Side-chain swaps in a minibinder against a Lactobacillus HTH merR-type domain-containing protein

The binder covers a mostly helical surface of its target, an HTH merR-type domain-containing protein from Lactobacillus, where nonpolar side chains lie among charged and polar ones.

Target sequence: MYLKEFIQKENTTPDTVRHYIYLKLLNPGRKGKNYWFTENETDTFEAIKEFQGLGFSLQEIKDIKKLHDESCSTEKQRKQNLKLIKDKIAVINAKINKLKMQKKVLEEVGEILQIKSIIETRKK

Starting binder, 84 residues: SRNWFTDFFESVVIAAIEEQGEQTGDQEGAELGKRIVREAMDESDTVAEALALVIKRLKENGFTEENAPELFDFLFQKLAAVSN

A model of the two together, with the target as the first chain:
């Protein structure tokens, strides 16, 4: 399929697709002067979206793809990938703790506002 | 067919089983566990389906939350992370 059809199918933008090609995350073929996308590019694009949904940066995704292409099914790849996941989980846990603190602050503000509302009602 | 996102998650689960085998000294259990993972990943269309099947089959083959607590904690966290 050509670029316009690929963008529509994957619900994305031309700039996103061009950026992934620049980073060598997508490597479509050519039909004349135009890019030609196959099922391989669909699968690759969807894999990138899955990694991004888990909070991986494009540089991290590029490193994962490089290791996959060069060292697939090796002990080195497995150990590296496990480390990446453990590190990403640690980052997510830190964010969860920060959000819990923010929630607690908002709950305290809400209690203060509820108390103020009760006081205003009693003045009447 | 699998894509490299699915291959990535398979590699992580295999590595977690390898770590469990090293910590416990159970190489035969680790080889069984790795085979279970590879077969479940081949039989499944999504990572969420594969992880659920892995957990089920590991339990059917003598892996328990009591004898492999870190492995199952890791697998449940991964299943939660990729489930909608």
């Amino acid at each position: 399929m050509y670029l316009k059809e690929f963008i529509q199918k994957e619900n994305t933008t031309p700039d996103t697709v061009r950026h992934y090609i620049y980073l060598k995350l997508l490597n479509p073929g050519r039909k004349g002067k135009n890019y030609w996308f196959t099922e391989n590019e669909t699968d690759t694009f969807e894999a990138i979206k899955e990694f991004q949904g888990l909070g991986f940066s494009l540089q991290e995704i590029k490193d994962i793809k490089k290791l996959h292409d060069e060292s697939c099914s090796t002990e080195k790849q497995r150990k590296q990938n496990l480390k990446l996941i453990k590190d990403k989980i640690a980052v997510i846990n830190a964010k969860i703790n920060k959000l819990k603190m923010q929630k607690k602050v908002l709950e305290e503000v809400g209690e203060i506002l509820q108390i103020k509302s009760i006081i205003e009602t009693r003045k009447k | 067919s699998r894509n490299w996102f699915t291959d990535f998650f398979e590699s992580v689960v295999i590595a977690a089983i390898e770590e469990q085998g090293e910590q416990t000294g159970d190489q035969e259990g680790a080889e069984l566990g790795k085979r279970i993972v590879r077969e479940a990943m081949d039989e499944s269309d999504t990572v969420a389906e594969a992880l659920a099947l892995v957990i089920k089959r590991l339990k059917e083959n003598g892996f328990t939350e009591e004898n492999a607590p870190e492995l199952f904690d890791f697998l449940f966290q991964k299943l939660a992370a990729v489930s909608n």

The binder's first helix makes most of the contacts, reaching from target Ala47 and Phe51 to Arg78 and Lys86. All structures and outcomes here come from computation, not experiment. Each candidate is made from and compared with the template, the best design so far.

1. The thing to know about Trp4 to Phe is that it is predicted to strengthen the interaction. Both rings touch target Thr44, Ala47, Ile48, Phe51, Ile61, Ile64, Lys65 and His68, so the smaller one may simply fit this largely nonpolar pocket more comfortably. The candidate becomes the template.

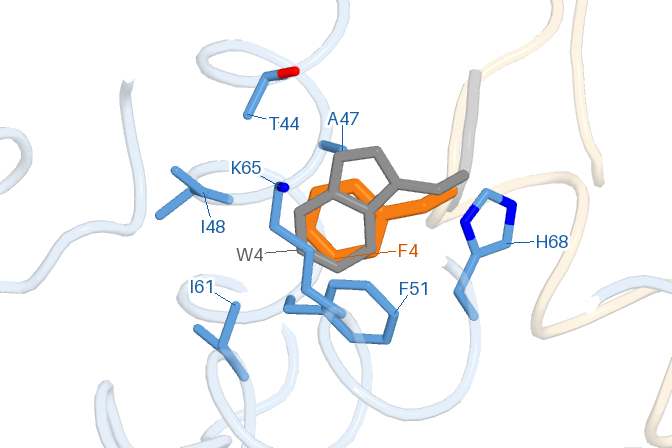
Trp4 to Phe near target Ile48, Phe51 and His68, with the old side chain gray, the new one orange and target residues blue. In every panel, a dashed line is a polar contact in that particular model; the text follows the consensus of the predictions, so the two can differ.

2. Against the template, the Ala68 to Leu variant ties on predicted affinity. Neither side chain at this loop position keeps contact with the target. Binder Lys78 gains a salt bridge to target Glu50 without evident benefit, and the template stays.

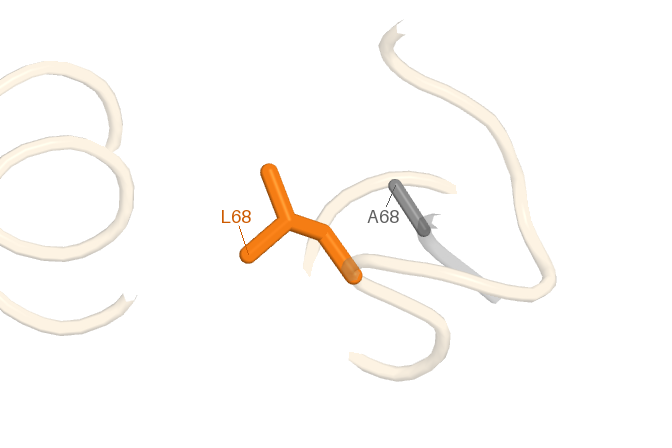
Ala68 to Leu, with the old binder overlaid on the new pose.

3. Phe8 to Ser, compared with the template, is predicted to reduce affinity sharply. From the first helix, Phe8 rests against target Phe51, Ile64, Asn81, Leu84 and Ile85. The serine variant cannot be placed reliably, probably because a small polar group leaves this hydrophobic patch unfilled. Phe8 stays.

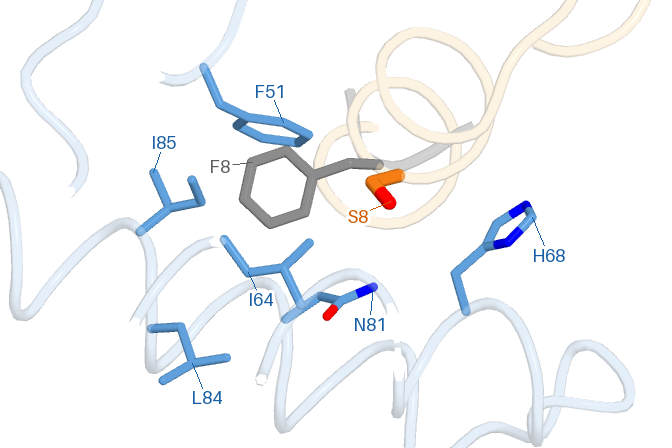
Phe8 to Ser beside target Phe51, Ile64 and Ile85.

4. Swapped in together, Phe5 to Asp and Ile14 to Val impair modelled binding and are dropped. Both lie in the first helix. Asp5 still meets target Ala47 and Phe51, but loses Leu54 and brings a negative charge near Glu50, while Val14 keeps the contact with target Arg78. The aspartate is the likelier cause, though neither swap is tested alone.

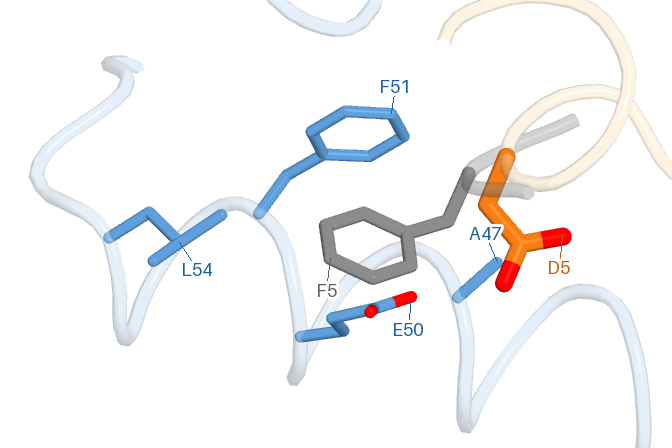
Phe5 to Asp beside target Ala47, Glu50, Phe51 and Leu54.

5. The point about Gln20 to His with Asp45 to Glu is that the pair is expected to leave the interaction alone. These positions, in the first helix and a loop respectively, have no lasting target contact before or after. The template is unchanged.

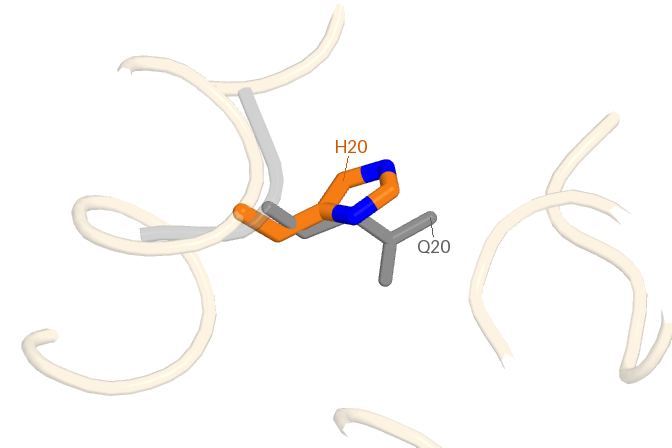
Gln20 to His, with no target residue nearby.

6. Against the template, the Phe8 to Asn variant loses heavily on computed affinity. As with serine, no dependable bound arrangement emerges. Asparagine is larger but still polar, which suggests that the patch around target Phe51, Ile64 and Ile85 needs nonpolar bulk. Phe8 is retained.

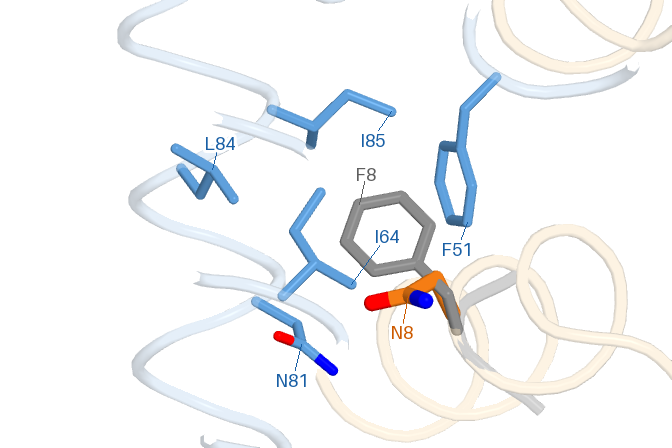
Phe8 to Asn, overlaid on the earlier pose beside target Phe51, Ile64 and Ile85.

7. Thr46 to Asn, compared with the template, is predicted to preserve affinity. Neither residue engages the target from this loop. Binder Phe74 picks up a contact with target Ile85 to no apparent effect, and the swap is not kept.

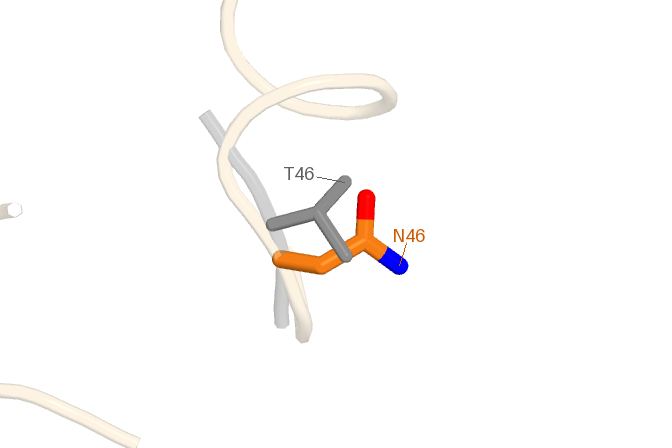
Thr46 to Asn, with no target residue in range.

8. Introduced together, Asn3 to Met and Val12 to Ser severely impair predicted binding. In the template, loop residue Asn3 hydrogen-bonds to the backbone of target Asp43, and Val12 in the first helix nestles against target Asn81, Leu82 and Ile85. The variant's placement is uncertain, and losing either interaction could be responsible. Both swaps are discarded.

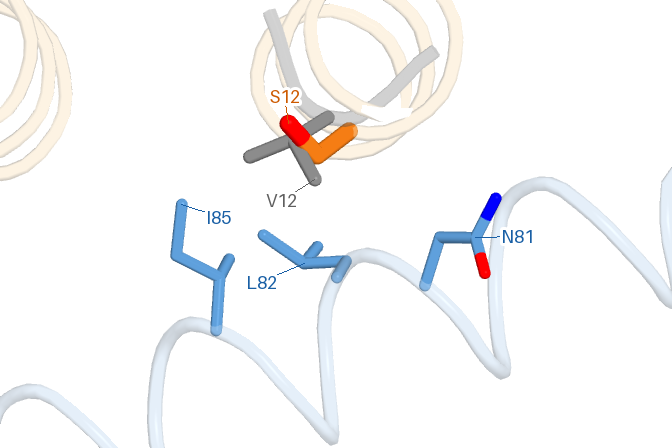
Val12 to Ser beside target Asn81, Leu82 and Ile85.

9. The thing to know about Ala15 to Tyr is that it weakens the modelled interaction. This first-helix alanine lies against target Arg78 and Leu82. Tyrosine also reaches target Lys79, but the salt bridge from binder Glu19 to target Lys86 disappears, perhaps because the ring displaces the helix. Ala15 stays.

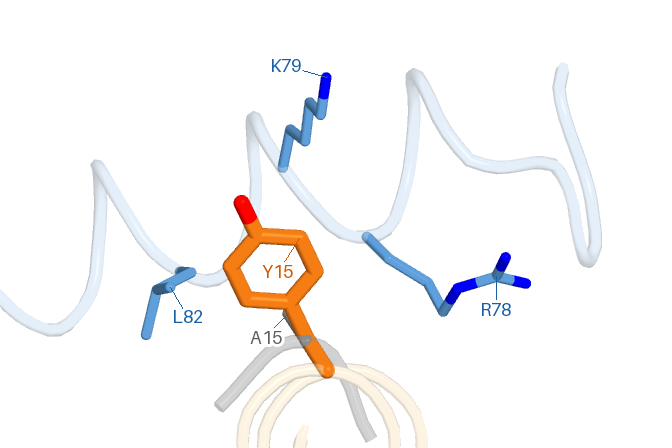
Ala15 to Tyr beside target Arg78, Lys79 and Leu82.

10. Against the template, the Phe4 to Asp variant loses on predicted affinity. Where the ring fills its pocket, aspartate only grazes target Ala47, Phe51 and Lys65. A short, charged side chain presumably gives up packing and is costly to bury. Phe4 remains.

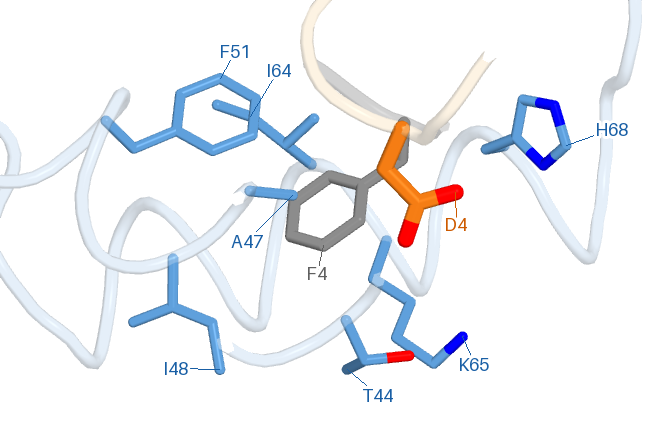
Phe4 to Asp beside target Ala47, Phe51 and Lys65.

11. Val82 to Ala, compared with the template, is expected to preserve affinity. This fourth-helix position has no stable target contact with either side chain, so trimming it probably takes little from the interface. The template stands.

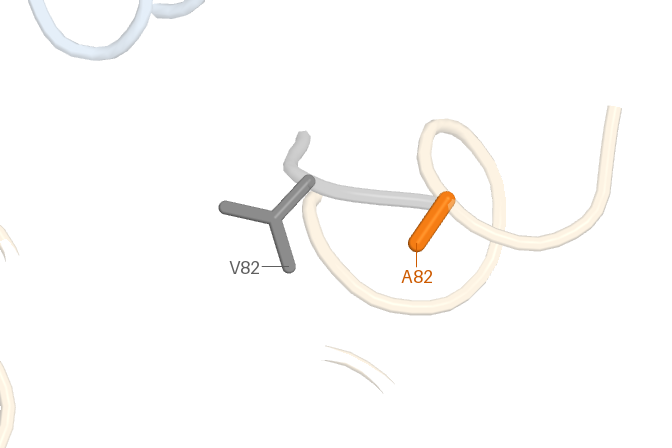
Val82 to Ala, with the old binder overlaid on the new pose.

12. Swapped into the template, Ala15 to Phe impairs computed binding and is dropped. Like tyrosine, it adds target Lys79 to the Arg78 and Leu82 contacts, while binder Glu19 loses its bridge to target Lys86. The shared result points to ring bulk, rather than tyrosine's hydroxyl, as the problem.

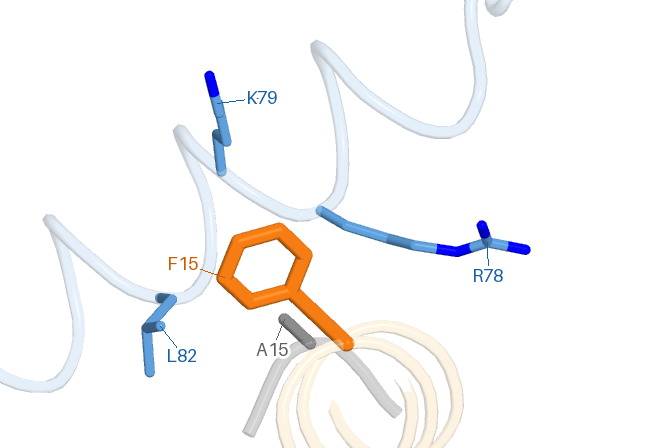
Ala15 to Phe beside target Arg78, Lys79 and Leu82.

13. The point about Phe9 to Met is that it is predicted to strengthen the interaction. Phe9, in the first helix, touches target Leu54 and Ile85, whereas methionine holds no regular contact. Binder Phe74 gains target Ile85, but does so without benefit in candidate 7, so the contacts do not explain the result. This becomes the template.

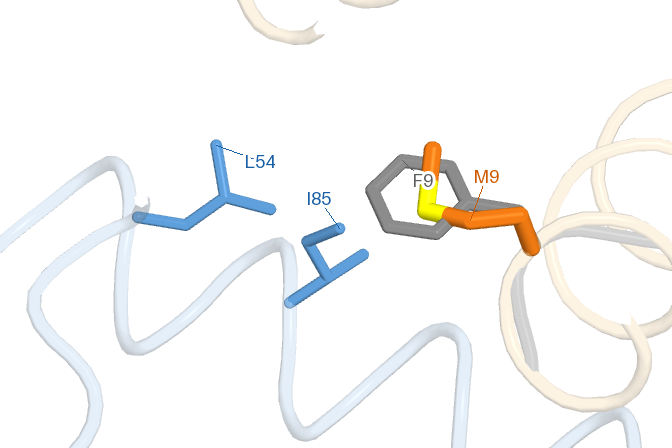
Phe9 to Met beside target Leu54 and Ile85.

14. Against the new template, the Phe5 to Tyr variant ties on modelled affinity. Both rings cover target Ala47, Glu50, Phe51 and Leu54, so the site seems to accept a hydroxyl without rewarding it. Phe5 is kept.

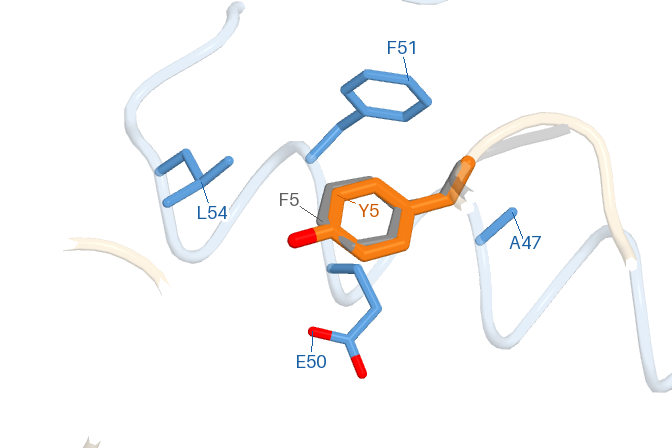
Phe5 to Tyr beside target Ala47, Glu50, Phe51 and Leu54.

15. Arg2 to His with Glu18 to Thr, compared with the template, is predicted to reduce affinity. Loop position 2 only brushes target Asp43 either way. In the first helix, Thr18 trades a salt bridge with target Arg78 for a glancing contact with Glu75. The lost bridge is a plausible cause, though it is not isolated. Neither swap is kept.

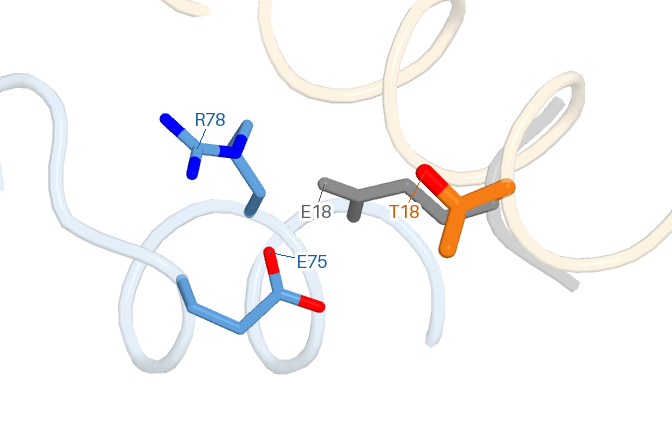
Glu18 to Thr beside target Glu75 and Arg78.

16. Swapped in together, Phe4 to Trp and Ala15 to Gly impair predicted binding and are set aside. Tryptophan keeps the pocket contacts but is the less favored ring in candidate 1. Glycine hardly reaches target Arg78 and Leu82 and may loosen the helix, although its own share of the loss is unknown.

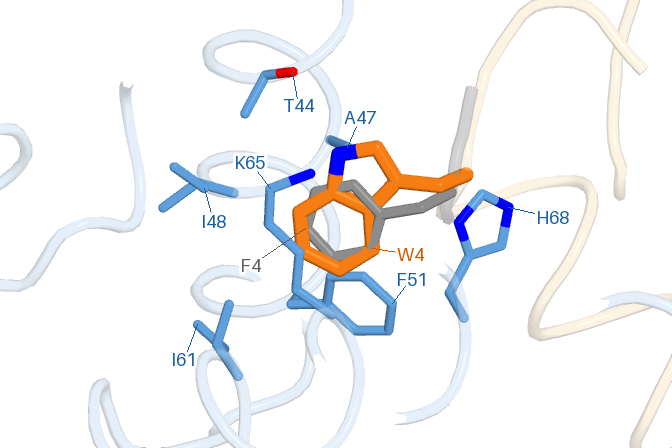
Phe4 to Trp beside target Ile48, Phe51 and His68.

17. The thing to know about Phe74 to Leu with Lys78 to Leu is that the pair greatly strengthens the predicted interaction. Both sit in the fourth helix. Position 74 goes from resting on target Leu82 and Ile85 to skimming Leu82 and Ile89, while position 78 stays against target Ile85, a nonpolar neighbor that may suit leucine better than lysine. Binder Lys34 and Arg38 also cease to lie near target Arg78, possibly easing repulsion. The contacts do not fully explain so large a gain, and neither swap can be credited alone. Both enter the template.

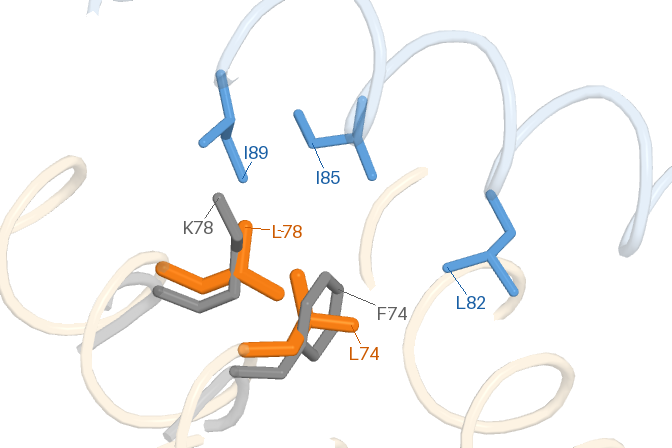
Phe74 to Leu and Lys78 to Leu beside target Leu82, Ile85 and Ile89.

18. Against this template, the Ala81 to Ile variant ties on computed affinity. From the fourth helix, alanine just reaches target Leu54, while isoleucine settles against Leu54, Ile89 and Ile92. The contacts do not reveal why the extra packing brings no gain. Ala81 stays.

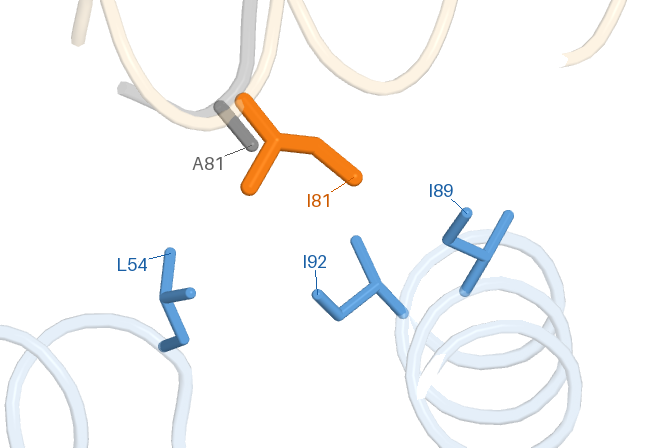
Ala81 to Ile beside target Leu54, Ile89 and Ile92.

19. Ala48 to Glu, compared with the template, is predicted to preserve affinity. This third-helix position makes no persistent target contact in either form, so the new charge likely has no partner there. The template is unchanged.

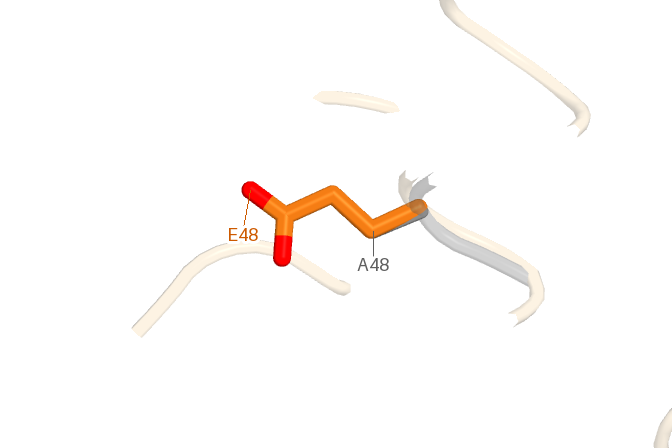
Ala48 to Glu, with no target residue nearby.

The best design overall is candidate 17, which carries Trp4 to Phe, Phe9 to Met, Phe74 to Leu and Lys78 to Leu. It is predicted to bind far better than the start, and its interface is modelled with confidence.

Final sequence: SRNFFTDFMESVVIAAIEEQGEQTGDQEGAELGKRIVREAMDESDTVAEALALVIKRLKENGFTEENAPELFDLLFQLLAAVSN

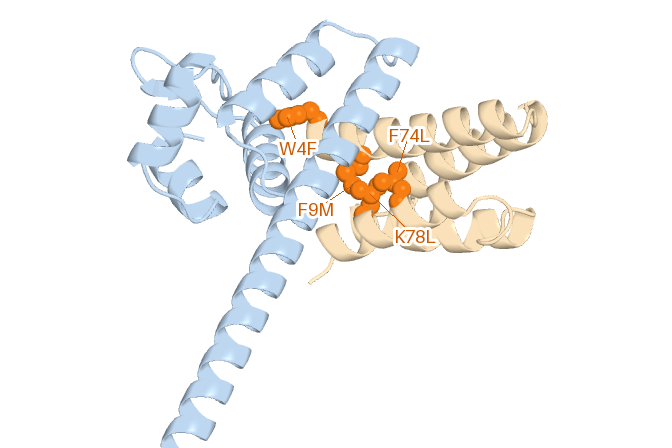
The final complex, with the target pale blue, the binder pale orange and side chains that differ from the start as orange spheres.

The predictions favor a first helix that presents aromatic side chains at positions 4, 5 and 8 around target Phe51. Phenylalanine is preferred to tryptophan at 4, ties with tyrosine at 5, and far outperforms serine or asparagine at 8. Further along, alanine suits position 15, against target Arg78 and Leu82. Binder Asn3, Val12 and Glu18 appear worth keeping for their hydrogen bond, nonpolar packing and salt bridge respectively, though each is changed only in a pair. The bridge from binder Glu19 to target Lys86 may also help.

Beside this core, the predictions favor methionine at binder position 9 and leucines together at 74 and 78. They argue against aspartate or small polar residues in the aromatic cluster and against bulky rings at 15, and they offer little reward for the other swaps tried away from the interface.